Side-chain swaps in a minibinder for a single-stranded DNA-binding protein

The target was a single-stranded DNA-binding protein, or possibly one domain of it: MKYPCLVPKRLCRTDISLVMEQEGRDKYGEPLPCFEYSGKCNYQDKAKTIFTADKKMVQITGSALFPGDICPELPVISGGTATIFGGKRKIQEARKARNPDGTVNYTEVLLI

The starting design was a 69-residue minibinder: SNLANELKTAKQKHEDVQEEFEDLMDMYQDAKKKGDKKRMRRLKRIMHKKVKEAKRLMKIIDRLEEELQ

Computed backbone of the complex, before any changes:
């Protein structure tokens, strides 16, 4: 069964550029390369407190949603920078919302 | 002003459905890891209902945005 996308392109009206960080290091101990994305997103203001894995409280102030999988090479997005509304925001984390068949319905990038 | 409030409400409901879908996705993956096929079938049905609700909300949002232009 094909699942309709919950974030269709027509709702994505805000320009954004992302530099997405990979978790981990190469065999020489250097950070893995970043991945880049430029396009349109559905931006949503948020005022939400989340807990990190080390139980610190982090306040997110917005999220950028994208149809499908904006970075198939990167299953876990652990940080980076977003350029939106003429400014830079920190990427706290991102999630890939998956259908029951495992395909990615949309990507959500949480911003500080 | 009334249409703008209705649009804000519809967008909030759509965001709520997205969050519910994400919760259901996590539960589905847990059921799959445990091999719990009955729970997987139940969760899949609930996820389909959420997709239908989101589709309805997206149509409402489209209509309201068109009316506000």
């Amino acid at each position: 069964m094909k699942y309709p996308c919950l974030v269709p392109k027509r709702l994505c009206r805000t320009d954004i550029s992302l530099v997405m960080e990979q978790e981990g290091r190469d065999k020489y101990g250097e950070p893995l390369p970043c991945f880049e994305y430029s396009g349109k997103c559905n931006y949503q203001d948020k005022a939400k407190t989340i807990f990190t894995a080390d139980k610190k409280m982090v306040q997110i102030t917005g999220s950028a949603l994208f149809p499908g999988d904006i970075c198939p090479e990167l299953p876990v997005i652990s940080g980076g920078t977003a350029t939106i509304f003429g400014g830079k925001r920190k990427i706290q984390e991102a999630r890939k919302a998956r259908n029951p068949d495992g395909t990615v319905n949309y990507t959500e990038v949480l911003l500080i | 002003s009334n249409l703008a409030n209705e649009l804000k409400t519809a967008k909030q409901k759509h965001e709520d459905v997205q969050e519910e879908f994400e919760d259901l996705m996590d539960m589905y993956q847990d059921a799959k890891k445990k091999g719990d096929k009955k729970r997987m079938r139940r969760l899949k049905r609930i996820m389909h209902k959420k997709v239908k609700e989101a589709k309805r909300l997206m149509k409402i949002i489209d209509r309201l945005e068109e009316e506000l232009q």

The binder laid two helices against the target. Helix 1 crossed strands bearing Gln44, Lys46, Ala97, Arg98 and Tyr106. Helix 2 followed the target's N-terminal stretch from Met1 to Arg13, and both helices touched its loop residues Leu6 and Pro100. Every structure and binding effect here was computed rather than measured.

Round 1 swapped binder Gln18 to Asn and Lys44 to Leu. Gln18 had hydrogen-bonded to target Gln44 and, through its backbone, Tyr106, while Lys44 lay against target Pro100. The variant came out behind in the prediction and could not be placed reliably. Asn may have been too short to reach Gln44, though either swap could have been responsible.

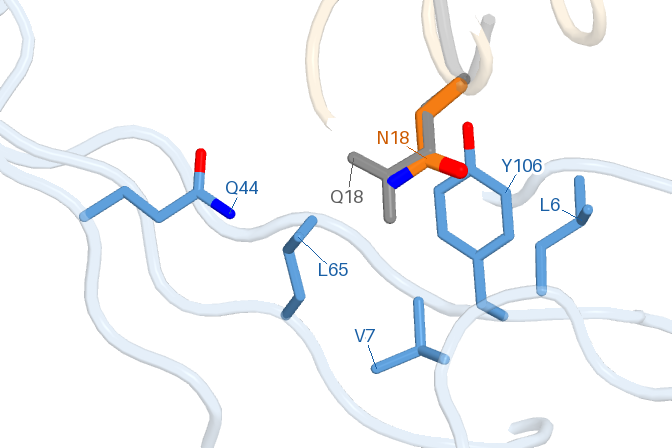
Binder Gln18 to Asn near target Gln44 and Tyr106, with the old side chain gray, the new one orange and target residues blue. These views use one predicted model apiece and draw its polar contacts as dashes; a bond that most other predictions lack is treated as absent in the text.

Round 2 changed Phe21 to Leu and Met25 to Gln on helix 1. The phenylalanine had rested on target Leu6 and Arg98, the methionine on Ala97 and Arg98. This was expected to be a much weaker binder. Its position was uncertain, but shrinking one hydrophobic side chain and making its neighbor polar plausibly undermined the middle of the interface.

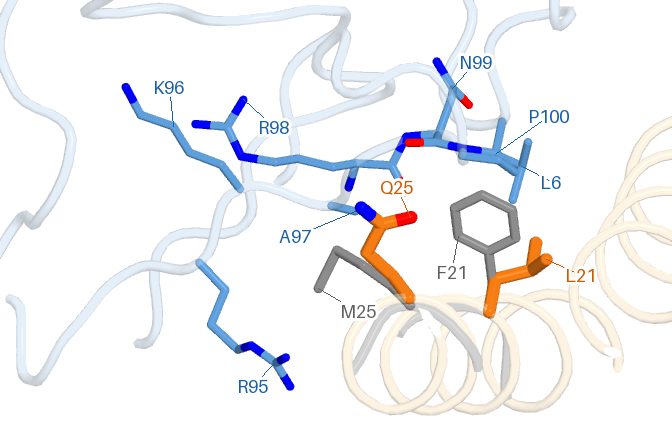
Phe21 to Leu and Met25 to Gln, overlaid on the earlier pose, with target Leu6, Ala97 and Arg98.

In round 3, binder Tyr28 went to Met and Glu65 to Tyr. Tyr28 had touched target Pro100, and Glu65 had formed a salt bridge with target Arg13. The prediction put the pair behind the start. No dependable arrangement emerged, although the loss of a negative charge facing arginine was one likely cost.

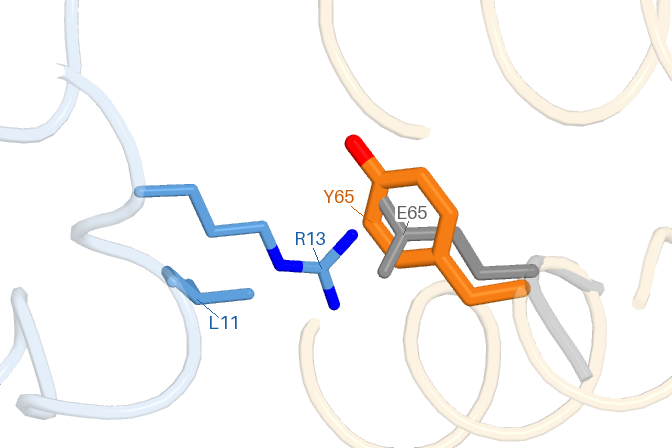
Glu65 to Tyr, overlaid on the earlier pose, with target Leu11 and Arg13.

Round 4 combined binder Phe21 to Gln with His48 to Tyr. Phe21 had covered target Leu6 and Arg98, while His48 sat against target Met1 and Tyr3, hydrogen-bonding to the latter. The variant fell far behind in the prediction, with no trustworthy pose. A polar amide may have suited Leu6 poorly, or the larger ring may have crowded the target's N-terminus.

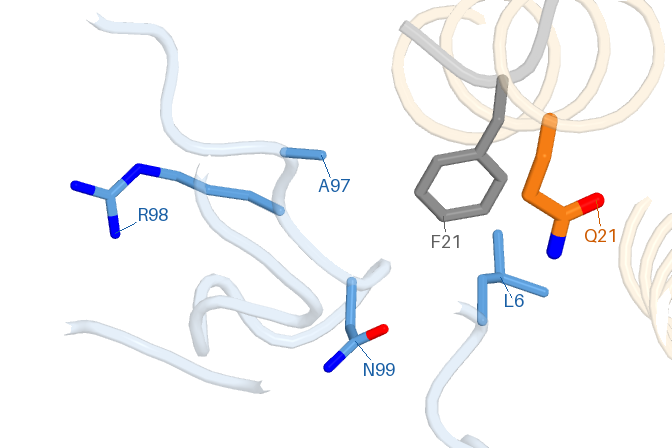
Phe21 to Gln beside target Leu6, Ala97 and Arg98.

Round 5 tried Gln18 to Tyr and Tyr28 to Ile, replacing the binder's partners for target Gln44 and Pro100. It came out about level in the prediction, so the start was kept. The binder shifted, with Tyr18 lying on target Leu6, Leu65 and Tyr106, and Ile28 still on Pro100. New hydrophobic contact may have offset lost polar bonds, including binder Glu19's salt bridge to target Lys46.

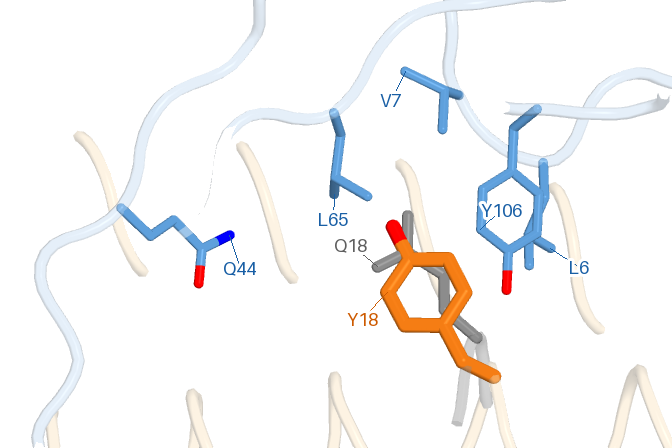
Gln18 to Tyr among target Leu6, Gln44, Leu65 and Tyr106.

Round 6 made one swap, Glu15 to His, where helix 1 leaned on target Gln44. A weaker binder was predicted. The pose was too uncertain to show why, though removing an acid near target Lys46 may have cost some attraction without adding much packing.

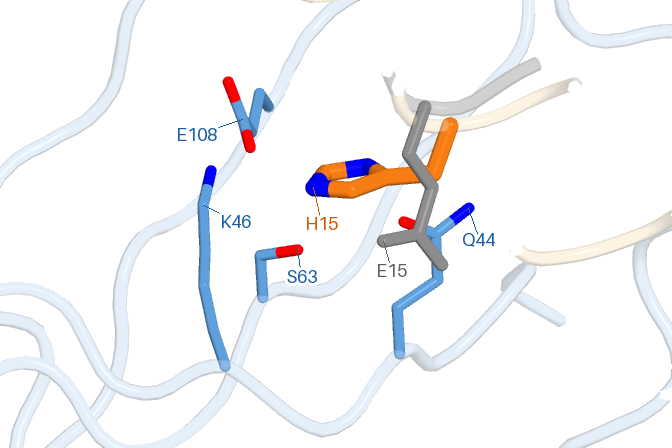
Glu15 to His near target Gln44, Lys46 and Ser63.

Round 7 took binder Met25 to Glu and Lys44 to Tyr. Met25 had lain over target Ala97 and Arg98, and Lys44 against Pro100. This pair trailed the start in the prediction and found no clear placement. Burying a carboxylate beside Ala97 could be costly even with an arginine nearby, but that swap was not tested alone.

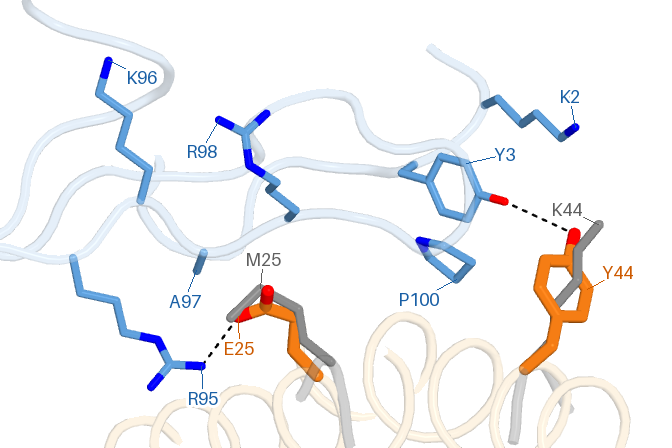
Met25 to Glu and Lys44 to Tyr with target Ala97, Arg98 and Pro100.

Round 8 swapped Glu22 to Met on helix 1. The glutamate had touched and hydrogen-bonded to target Tyr106, close to target Glu108. The variant came out far ahead in the prediction and became the best design so far. Met22 spread across target Arg95, Lys96, Ala97 and Tyr106, and binder Phe21 gained contact with Ala97 and Asn105. The swap probably both relieved repulsion between acids and supplied a flexible, nonpolar chain that fitted the strand surface.

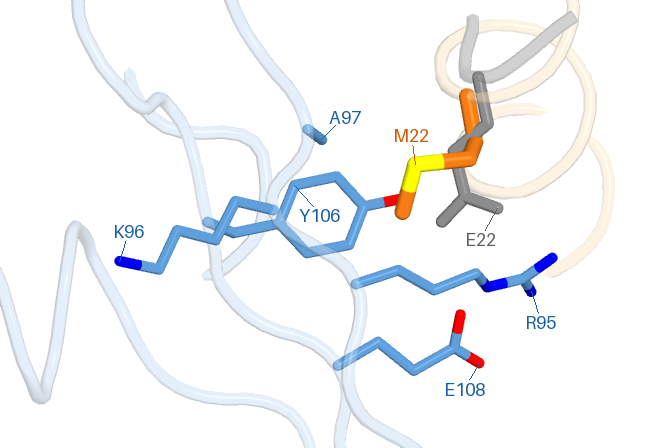
Glu22 to Met with target Arg95, Lys96, Ala97, Tyr106 and Glu108.

With Met22 carried forward, round 9 changed binder Gln18 to Ile and Lys55 to Glu. Gln18 had hydrogen-bonded to target Leu6, Gln44 and Tyr106, and Lys55 had touched target Pro4. Predicted binding was essentially unchanged, and neither swap was kept. Ile18 nestled against Leu6, Leu65 and Tyr106, apparently a fair trade of polar bonds for packing, while Glu55 still reached Pro4.

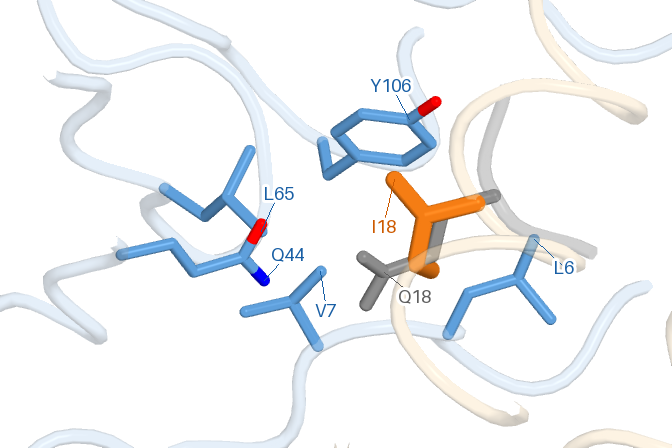
Gln18 to Ile among target Leu6, Gln44, Leu65 and Tyr106.

Round 10 altered helix 2 with Met47 to Phe and Asp62 to Glu. Met47 had rested on target Pro100, and Asp62 had paired with target Arg10. The result was expected to be a weaker binder than the best design so far. Glu62 kept the salt bridge, but Phe47 made no lasting contact, and binder His14 lost its hydrogen bond to the backbone of target Leu6. Perhaps the rigid ring could not follow methionine's path.

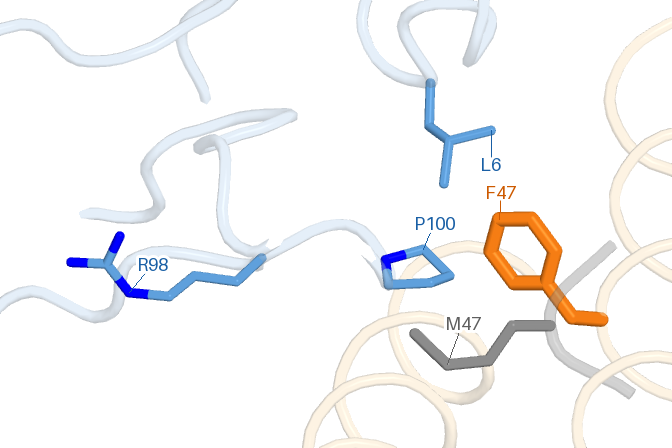
Met47 to Phe near target Leu6, Arg98 and Pro100.

Round 11 tested binder Lys44 to Leu by itself, at the contact with target Pro100. It finished behind in the prediction. Leu44 still touched the proline and helix 1 gained hydrogen bonds to that loop, but binder His14 let go of target Leu6, and Phe21 of target Ala97 and Asn105. The cost seemed to lie in these indirect adjustments.

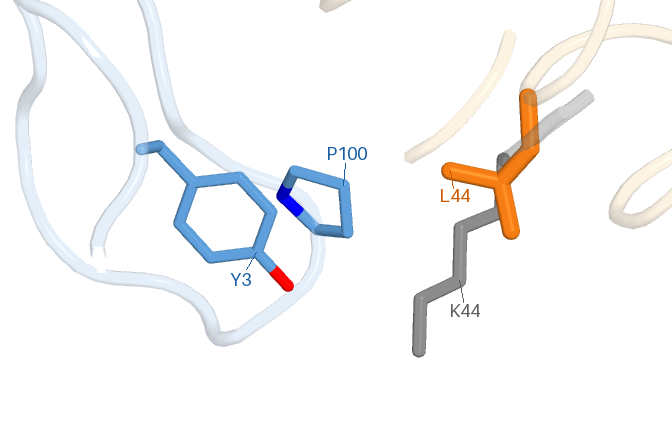
Lys44 to Leu beside target Tyr3 and Pro100.

Round 12 paired binder Tyr28 to Trp with Asp62 to Glu, at the contacts with target Pro100 and Arg10. The prediction placed it behind the best design so far. Both new residues kept those partners, while binder Met47 lost Pro100. The bulky tryptophan may have displaced it, although Glu62, shared with round 10, was also a suspect.

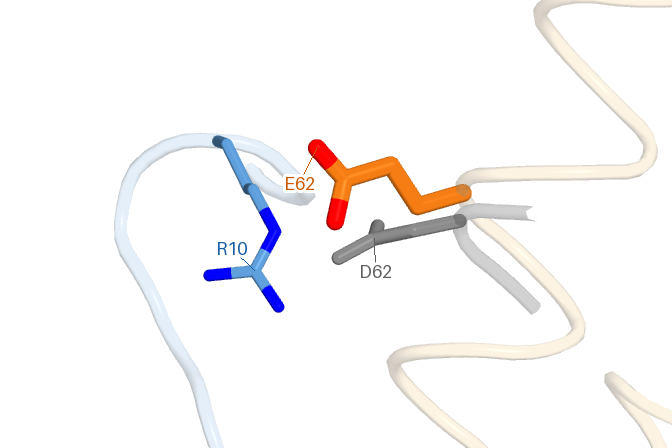
Asp62 to Glu facing target Arg10.

Round 13 swapped Asp62 to Trp and Glu65 to Gln, where helix 2 had formed salt bridges with target Arg10 and Arg13. A much weaker binder was expected. Neither replacement held on to the target, suggesting that this arginine-rich edge favored negative charge.

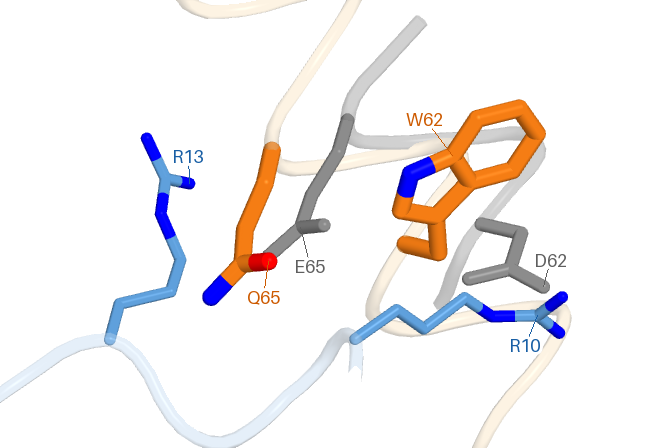
Asp62 to Trp and Glu65 to Gln opposite target Arg10 and Arg13.

In round 14, binder Glu19 went to Ser and Met58 to Ile. Glu19 had paired with target Lys46, and Met58 had touched target Pro8 and Leu11. The variant roughly tied in the prediction and was set aside. Ser19 only grazed target Lys48, and Ile58 kept just Pro8. New contacts from binder Phe21, Met47 and Val51 to target Tyr3 may have compensated.

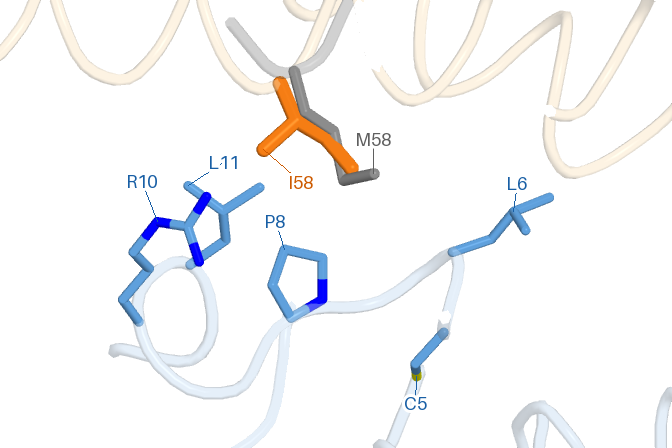
Met58 to Ile near target Leu6, Pro8 and Leu11.

Round 15 tried binder Gln18 to Trp and His48 to Leu. Gln18 had bonded to target Leu6, Gln44 and Tyr106, and His48 had met target Met1 and Tyr3. This one landed far behind in the prediction, without a reliable pose. Tryptophan may have been too large, or, as in round 4, the histidine's hydrogen bond to Tyr3 may have been missed.

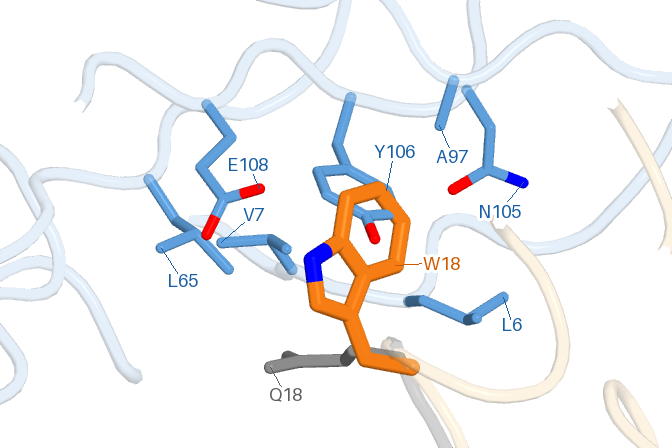
Gln18 to Trp, overlaid on the earlier pose, with target Leu6, Leu65 and Tyr106.

Round 16 changed binder Glu15 to Asp and Glu65 to Gln. The former had leaned on target Gln44, and the latter had paired with target Arg13. The variant was expected to bind much more weakly. Asp15 hydrogen-bonded to Gln44, but Gln65 had no stable partner, and binder Met22 slipped off target Lys96. The lost salt bridge, echoing round 13, was a plausible contributor.

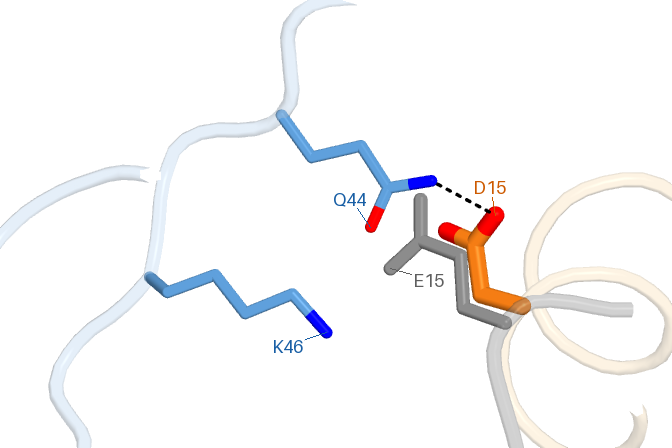
Glu15 to Asp beside target Gln44 and Lys46.

Round 17 swapped Glu15 to Trp and Gln18 to Leu, a turn apart on helix 1. Both had contacted target Gln44, with Gln18 also reaching Leu6 and Tyr106. The pair came out ahead in the prediction and joined Met22 in the best design so far. Trp15 lay across target Gln44, Lys46 and Ser63, while Leu18 pressed on Leu6 and Tyr106 and kept the backbone hydrogen bond. Broader packing probably outweighed the polar bonds given up, though neither swap could be credited alone.

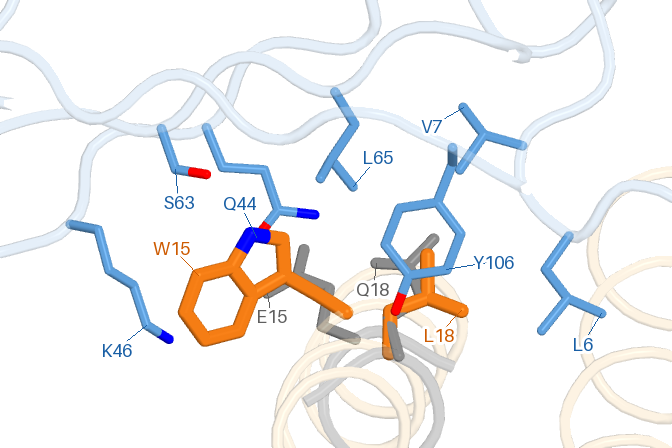
Glu15 to Trp and Gln18 to Leu with target Leu6, Gln44, Lys46, Ser63 and Tyr106.

Round 18 took binder Phe21 to Met and Met58 to Leu. Phe21 had by then been touching target Tyr3, Leu6 and Tyr106, and Met58 target Leu6, Pro8 and Leu11. This was expected to be a stronger binder, and both swaps stayed. Met21 retained only Tyr3, and Leu58 retained Pro8 and Leu11. Binder Gln12 gained a hydrogen bond to target Gln44, and Met25 reached target Tyr3. The helices may have settled more comfortably, but the contacts did not clearly explain the gain.

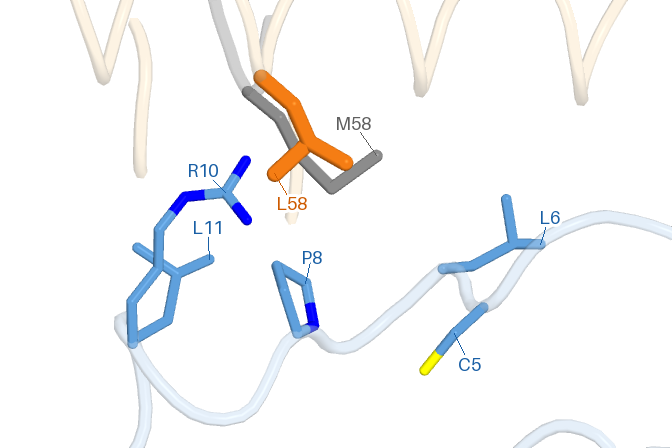
Met58 to Leu near target Leu6, Pro8 and Leu11.

The best design overall carried Glu15 to Trp, Gln18 to Leu, Phe21 to Met, Glu22 to Met and Met58 to Leu. It came out far ahead of the start in the prediction, with a confidently modelled interface: SNLANELKTAKQKHWDVLEEMMDLMDMYQDAKKKGDKKRMRRLKRIMHKKVKEAKRLLKIIDRLEEELQ

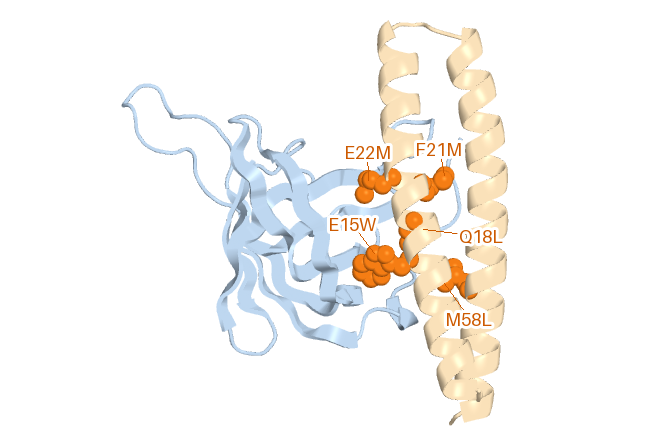
The final complex, with the target pale blue, the binder pale orange and side chains that differ from the start as orange spheres.

Against this target, the predictions favored a largely nonpolar face on helix 1. The clearest preference was methionine over glutamate at binder position 22, covering target Ala97 and Tyr106 near Glu108. They also favored Trp15 over the strands around target Gln44, together with Leu18 between target Leu6 and Tyr106. Methionines at 21 and 25 completed the face, and variants with polar residues there fell behind, though always alongside another swap.

On helix 2, the favored design kept His48 at the target's N-terminus, hydrophobic Val51 and Leu58 along the stretch from target Tyr3 to Leu11, and flexible Met47 joining helix 1's Tyr28 on target Pro100. The predictions also leaned toward Asp62 opposite target Arg10, and toward keeping Lys44 and Glu65, although those two made no steady contact in the final model. The swaps to avoid were Glu15 to His, Lys44 to Leu and, on the less certain evidence of pairs, replacing His48, adding bulkier rings around Pro100 or removing the acids near the target's Arg10 and Arg13.